# Nanobody mutations against an SMI1/KNR4 family protein

The target was an SMI1/KNR4 family protein from Streptosporangiaceae.

Target sequence: MIATFDDYAWFSYERFPELAEAYCFTYVRGLAPEQLVVRLGGQPEDFTPMTLEELIETRYRNSYDTAFLGATTIGDWVFIVEPNGGLGADEKIITSLSAGTRLVSHFRDVEGVEYFYWSEDGKIRFCFIADEGYAEEVPDEVMRTMQRIDADYRHLYPSDGPAFLLAEDLTGITLTPELLEGSTYLCGVIPEPR

Starting nanobody (numbered sequentially, as is the target): QVQLVESGGGLVQAGGSLRLSCAASGRSFRRYDYGWFRQAQGKEREFVATITGGDGSTYYTNSVKGRFTISRDDATNTVYLQMNSLKPEDTAIYYCAADRSLPGWSVENEYRFDYWGQGTQVTVSS

Modelled complex:
Amino acid sequence: MIATFDDYAWFSYERFPELAEAYCFTYVRGLAPEQLVVRLGGQPEDFTPMTLEELIETRYRNSYDTAFLGATTIGDWVFIVEPNGGLGADEKIITSLSAGTRLVSHFRDVEGVEYFYWSEDGKIRFCFIADEGYAEEVPDEVMRTMQRIDADYRHLYPSDGPAFLLAEDLTGITLTPELLEGSTYLCGVIPEPR
Amino acid sequence: QVQLVESGGGLVQAGGSLRLSCAASGRSFRRYDYGWFRQAQGKEREFVATITGGDGSTYYTNSVKGRFTISRDDATNTVYLQMNSLKPEDTAIYYCAADRSLPGWSVENEYRFDYWGQGTQVTVSS
């Protein structure tokens, strides 16, 4: 079954008001949540299992100058949720996390700026920035997906439609509201680099 | 990608003024945070000032408040540091830096900034 924009219409201000306003979703193949935390300089024993609701509430009680995330496993990928966060758009972090593997992320901030990244083997293969376009040469794989998306493009909610479809094509993961809400996330603050 | 080129450094007497410029090339100038950092001989690089991309908020280290002003001109893609009442302790290499306005870490933390200029020397003599 080929994904379309309607498959992601559930990601909306009506159903997920906090995340639709500002979020970052990151997928990394071949890591577990605890391994991810160590790779980011955190201590897994300081992290706490949370539901999505607890994760969102905890983020919005804390200072926005802390790097808070929740991580869960989907298949052989770690899936990372950051309400109003941006570690998954930090090019130093995503190139490091993609060493020897594939990382896909997409991001929206409170100003409506949207980023998409595909990083693989420590290099950014493709970057899409909503008002800048593409940062690198567009791989054939992405070009074919973008052509398909343009043919179906009607209304973008929350203007991230291409990003969700690209992420599904590159990961093989269909993000559903049941998967997003039903997961238990290992959550905590990643320490600021010194 | 953003490329940054500083200019305006030089030798100035104590009490004088200089204006540093940082010409930014690349896309999305208005959406980036910009900062000035400085490094005196034998010292660690330190935060001087930041101007945010969104609302244009400014932040200064305590030792320069009231003397230095950071500003940006979106029409020319240029960031400025106006330095008044200069003191010998302001002598340093001044670096322009840019960061995508990503949430998560302090605007004063140099590790947040992905793009850096080559630096321009400011020397304040007695």

All structures and mutation effects below were computed predictions, not measurements.

## D55->G

The nanobody's D55, in CDR2, had no consistent contact with the target. Glycine was predicted to be tolerated but brought no gain, so the starting design remained the template. The variant could not be placed reliably on the target.

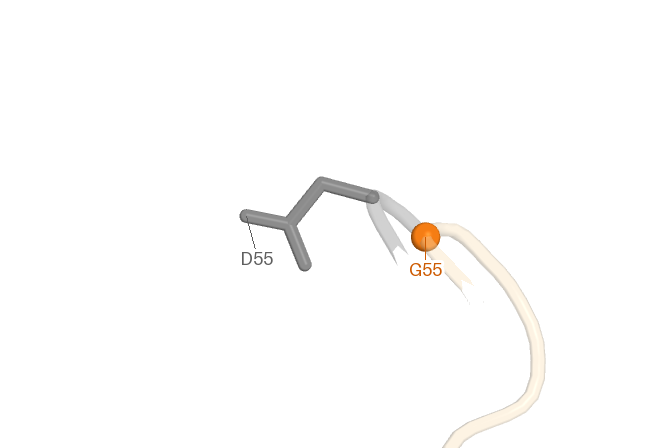
D55->G, with no target residue near enough to draw; close-ups show old side chains gray, new ones orange and target residues blue. In every panel, a dashed line is a polar contact in that particular model; the text goes by what most predictions agree on, which may be fewer bonds.

## S28->T/P103->G/Y111->G/F113->Y

S28 in CDR1 hydrogen-bonded to target E132. In CDR3, P103 rested against target N84, G85 and F107, while the backbones of Y111 and F113 bonded to target K92. This variant was expected to be a weaker binder. Its placement was uncertain, though two new glycines may have loosened CDR3.

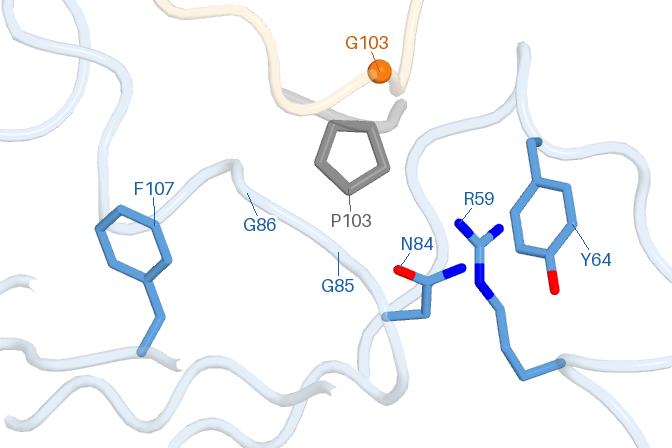
P103->G near target N84, G85 and F107.

## R27->G/R100->L/L102->S/P103->L

R27 in CDR1 contacted target E132, and R100 in CDR3 formed a salt bridge with target E91. L102 and P103 both touched target F107. Replacing all four was predicted to be damaging. No dependable complex emerged, and no single mutation could be blamed.

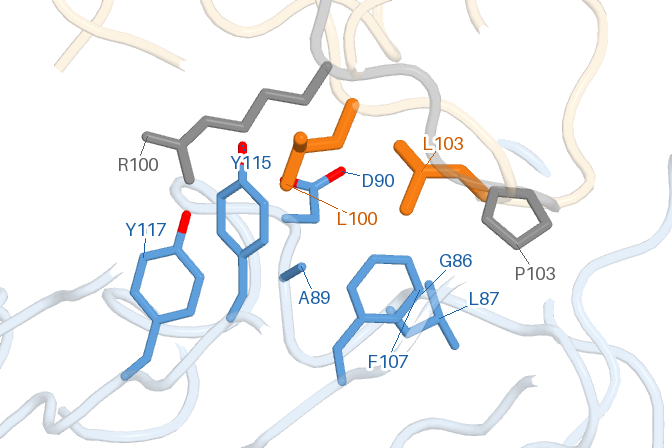
P103->L and R100->L near target F107, Y115 and Y117.

## D114->S

D114 in CDR3 formed a salt bridge with target K92 but also sat near the like-charged target D90. The serine variant was expected to be a much stronger binder and became the template. S114 still lay against K92, so relief from repulsion probably outweighed the lost salt bridge.

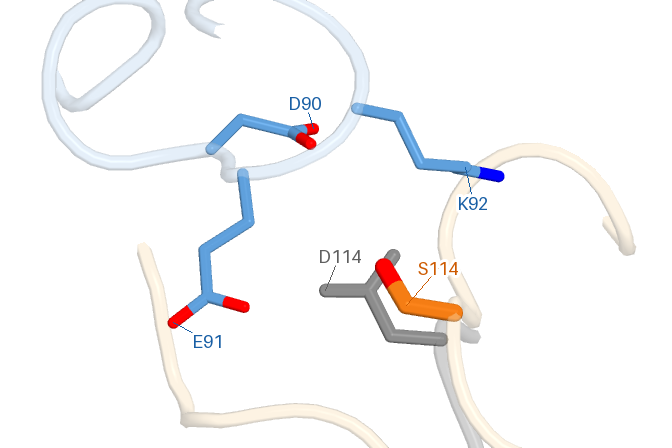
D114->S beside target D90, E91 and K92.

## G104->W/Y115->S

G104 made backbone hydrogen bonds with target Y64 and T66, while the nanobody's Y115 grazed target E91. Together, the mutations were predicted to be highly damaging. With no reliable structure, the cost of adding one aromatic ring could not be separated from that of removing another.

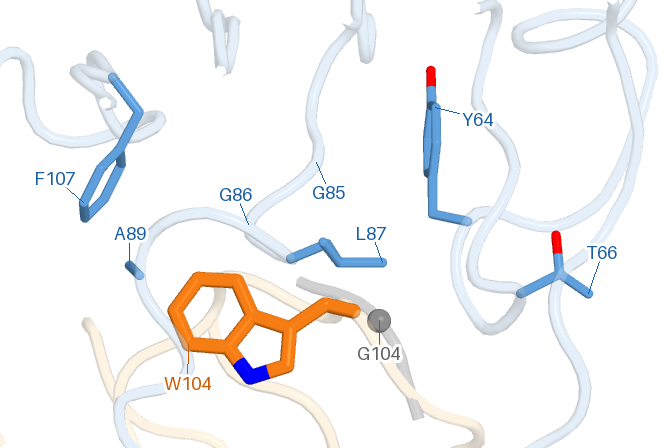
G104->W near target Y64, T66 and L87.

## P103->G

P103 lay against target N84, G85, G86 and F107. Glycine alone gave what was expected to be a much weaker binder. The variant's position was unresolved, but proline's ring probably supplied both contact surface and loop rigidity in this template.

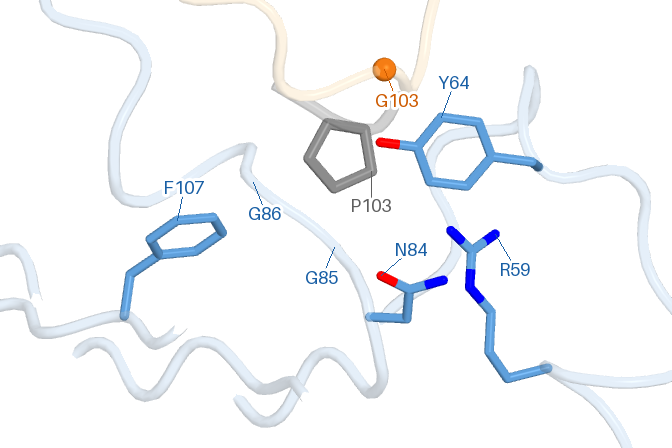
P103->G near target N84, G85, G86 and F107.

## R31->I/L102->N/S106->H/Y111->I

R31 in CDR1 paired with target E111 and D131, and L102 nestled against target A89, D90, F107 and Y115. The backbones of S106 and Y111 bonded to target E192 and K92, respectively. The prediction was for a much weaker binder, with no clear placement. Losing R31's charge and L102's hydrophobic surface may both have contributed.

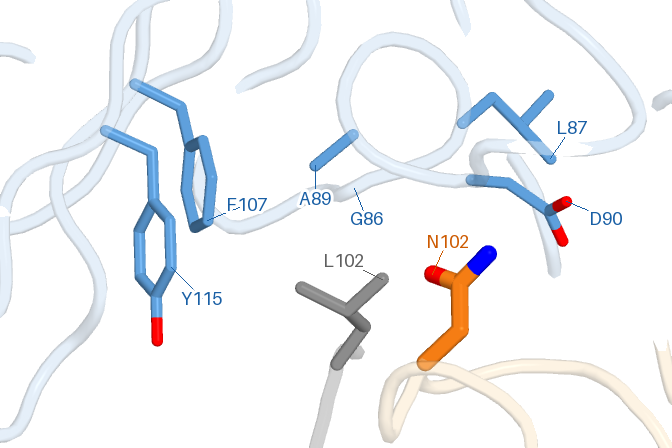
L102->N near target A89, D90, F107 and Y115.

## R30->S/D99->R/G104->W/Y111->G

R30 had no lasting target contact, and D99 sat near the like-charged target D90. G104 bonded to the backbone of target Y64 and T66, while Y111 touched target K92 and P193. This combination was predicted to be advantageous and became the template.

The nanobody shifted, and W104 spread across target D65, T66, A67, G85, G86 and L87. G111 kept the backbone bond to K92, S30 brushed target E132, and R99 found no steady partner. L102 lost contact with target F107.

Tryptophan's broad surface and the removal of another acid near D90 plausibly helped, although neither was isolated. The earlier loss with G104->W might therefore have reflected Y115->S or the different surrounding loop.

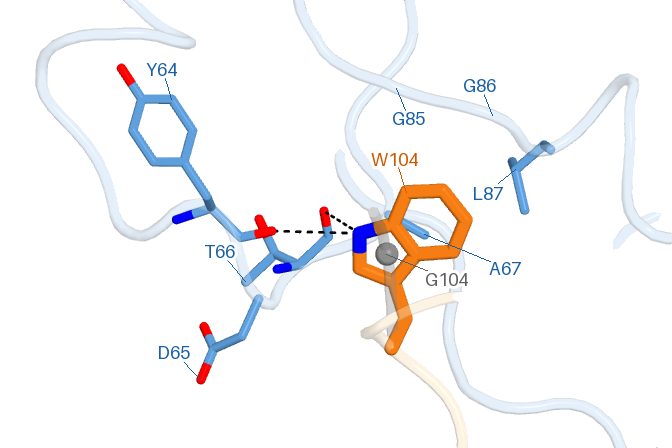
G104->W beside target D65, T66, A67, G85, G86 and L87.

## N109->D

The nanobody's N109, in CDR3, hydrogen-bonded to target E192 and the backbone of P193. This small change was predicted to be severely damaging. No trustworthy structure resulted, but the chemistry suggested a cause: aspartate lacks the amide's hydrogen-bond donor and would put a negative charge beside E192.

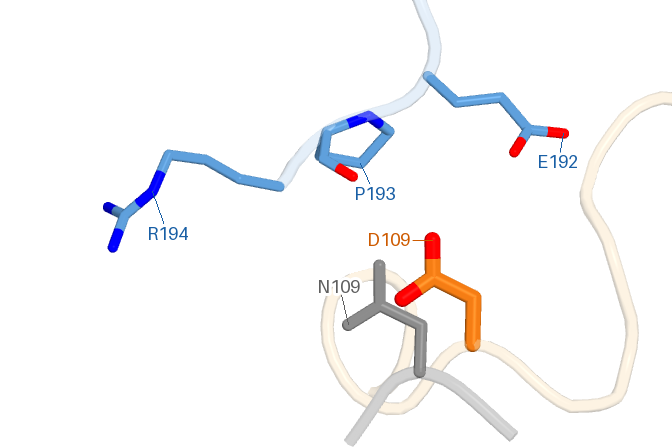
N109->D near target E192, P193 and R194.

## S28->Y/R31->D

S28 hydrogen-bonded to target E132. R31 formed a salt bridge with target D131 and lay along target V113, Y115 and I129. The double mutant was expected to be a far weaker binder and could not be placed with confidence. Charge reversal beside D131 was a likely cost, and tyrosine may also have crowded the site.

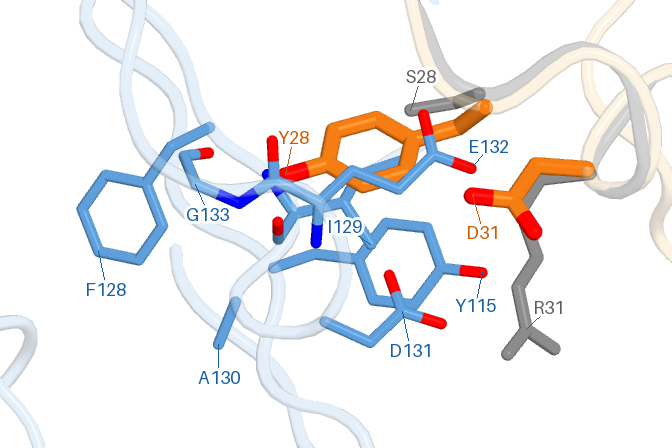
R31->D and S28->Y laid onto the template's pose, near target I129, D131 and E132.

## W104->G/S114->D

W104 covered the target loops around T66 and G86, and S114 hydrogen-bonded to the backbone of target K92. Restoring both starting residues was predicted to be very damaging. G104 made a backbone bond to target Y64, D114 only skimmed K92, and the CDR1 contacts rearranged. Losing the tryptophan surface and returning an acid to this acidic region could both have hurt.

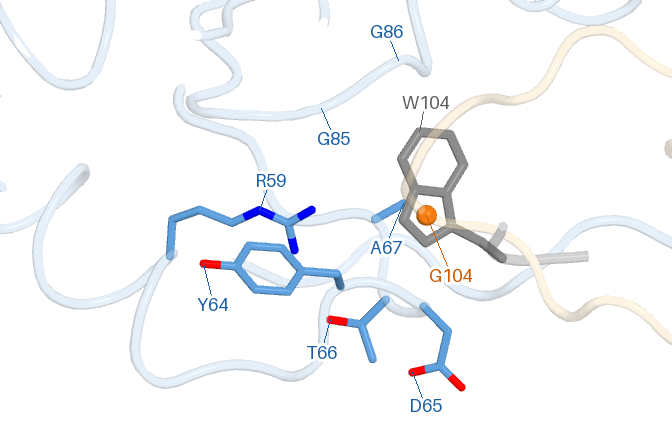
W104->G near target Y64, T66 and G86.

## R31->L/R100->P

R31 and R100 formed salt bridges with target D131 and E91, respectively, and R100 also bonded to target Y117. A much weaker binder was expected from this pair, and its placement was unclear. Both salt bridges were necessarily lost, and proline may have distorted CDR3.

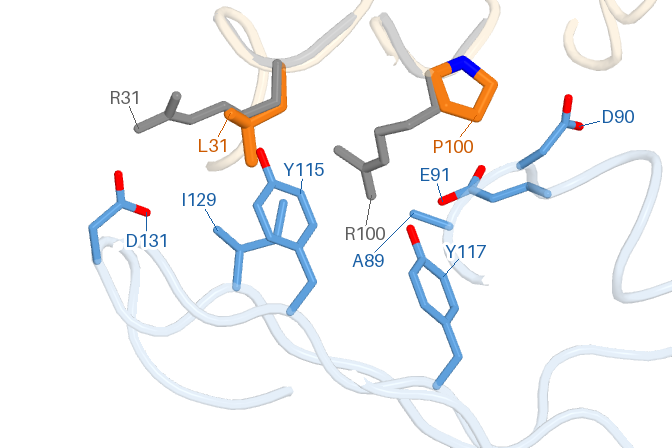
R31->L and R100->P laid onto the template's pose, near target E91, Y117 and D131.

## D33->T/L102->F/W104->G/S114->D

D33 in CDR1 had no regular target partner, while L102 touched target G86 and D90. W104 covered the loops around target T66 and G86, and S114 bonded to target K92. This set was predicted to be highly damaging and gave no reliable complex. It included the two reversions that had already fared poorly, so it revealed little about T33 or F102.

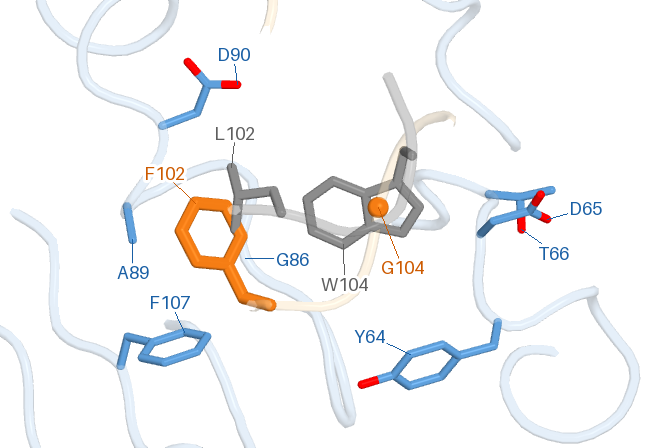
W104->G and L102->F near target T66, G86 and D90.

## P103->L/W105->M/F113->Q/Y115->M

P103 now only brushed target Y64 and D65, as F113 did target K92. W105 sat among target A67, L87, I93 and P191 to P193 and hydrogen-bonded to D90, while the nanobody's Y115 bonded to target E91. The variant was expected to be a far weaker binder. Its arrangement was uncertain, but methionine could have reproduced neither aromatic residue's side-chain hydrogen bond.

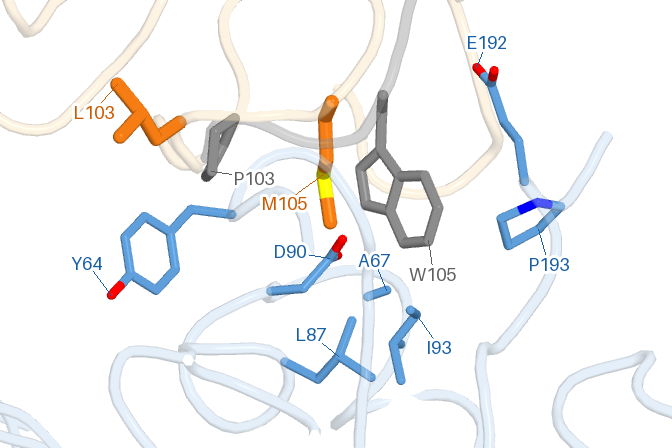
W105->M and P103->L laid onto the template's pose, near target A67, L87, D90 and P193.

## R100->I/P103->G

R100 touched target A89 and Y115, paired with E91 and hydrogen-bonded to Y117. P103 made only glancing contacts with target Y64 and D65. These mutations were predicted to be advantageous and were carried into the template.

I100 settled against target E91 and Y115, and G103 grazed target D65. In CDR1, R27 and S28 gained hydrogen bonds to target G133 and D131, respectively, though S28 lost one to E132.

Compact hydrophobic contact may have compensated for the salt bridge. Glycine had been costly at 103 earlier, but the shift had since moved proline off its original patch, perhaps making it dispensable. Neither mutation was tested alone in this background.

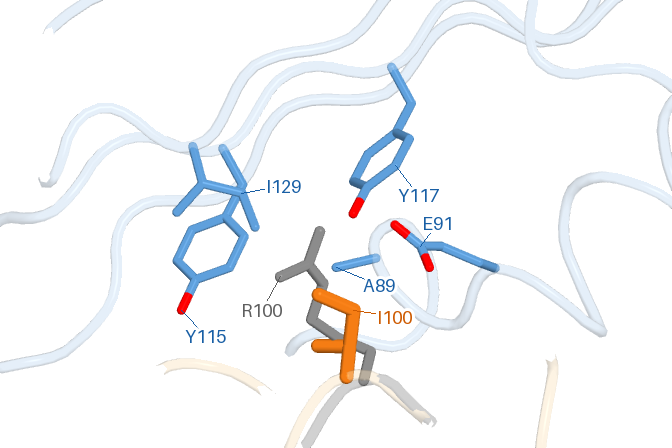
R100->I near target E91, Y115 and Y117.

## R27->K/I100->N/F113->D/Y115->H

R27 hydrogen-bonded to the backbone of target E132, G133 and Y134, and I100 lay against target E91 and Y115. F113 skimmed target K92, and the nanobody's Y115 bonded to E91. Changing them was predicted to be severely damaging and left the placement unresolved. Lysine might not have matched arginine's spread of hydrogen bonds, and D113 added an acid near an already acidic surface.

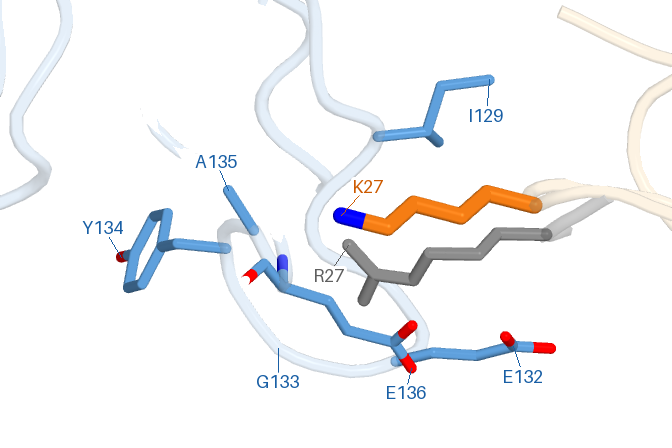
R27->K laid onto the template's pose, near target E132, G133 and Y134.

## R27->K/F29->L/I100->Q/N109->D

R27 held the backbone of target E132 to Y134, and F29 lightly touched E132. I100 contacted target E91 and Y115, while the nanobody's N109 bonded to target E192 and P193. This variant was expected to be a much weaker binder and had no dependable placement. N109->D, already costly alone, may have been enough to explain that.

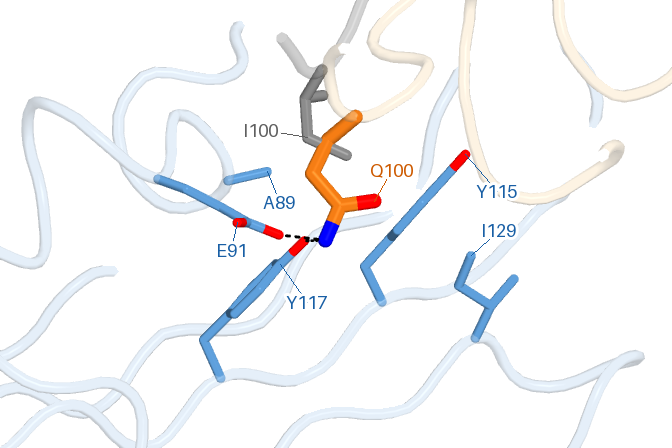
I100->Q near target E91, Y115 and Y117.

## The final design and what the target favored

The best design carried R30->S/D99->R/R100->I/P103->G/G104->W/Y111->G/D114->S. It was expected to be a much stronger binder than the start, and its interface was predicted with confidence.

Final sequence: QVQLVESGGGLVQAGGSLRLSCAASGRSFSRYDYGWFRQAQGKEREFVATITGGDGSTYYTNSVKGRFTISRDDATNTVYLQMNSLKPEDTAIYYCAARISLGWWSVENEGRFSYWGQGTQVTVSS

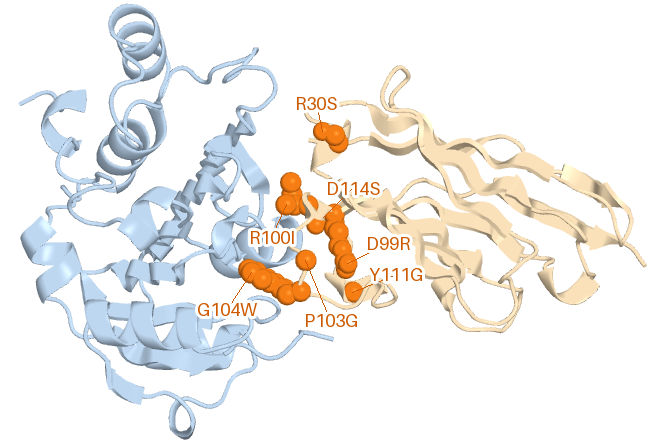
The final complex, with the target pale blue, the nanobody pale orange and changed side chains as orange spheres.

The clearest preferences in the predictions were for neutral polar residues at two CDR3 positions: serine at 114, near target D90 and K92, and asparagine at 109, against target E192 and P193. Single mutations showed that aspartate was disfavored at both.

The remaining preferences rested on modelled contacts and combined mutations. In CDR3, the predictions favored tryptophans at 104 and 105 around target A67 and L87, hydrophobic residues at 100 and 102, and tyrosine at 115 to bond with target E91. In CDR1, they favored arginine at 27 for the backbone of target E132 to Y134, a small polar residue at 28, and arginine at 31, which finally paired with target D109 and E111.

Overall, the predictions argued against placing acids near this target's carboxylates or stripping away the aromatic contacts. Position 103 appeared to depend on context, favoring proline while it lay against the target and accepting glycine in the shifted complex alongside I100.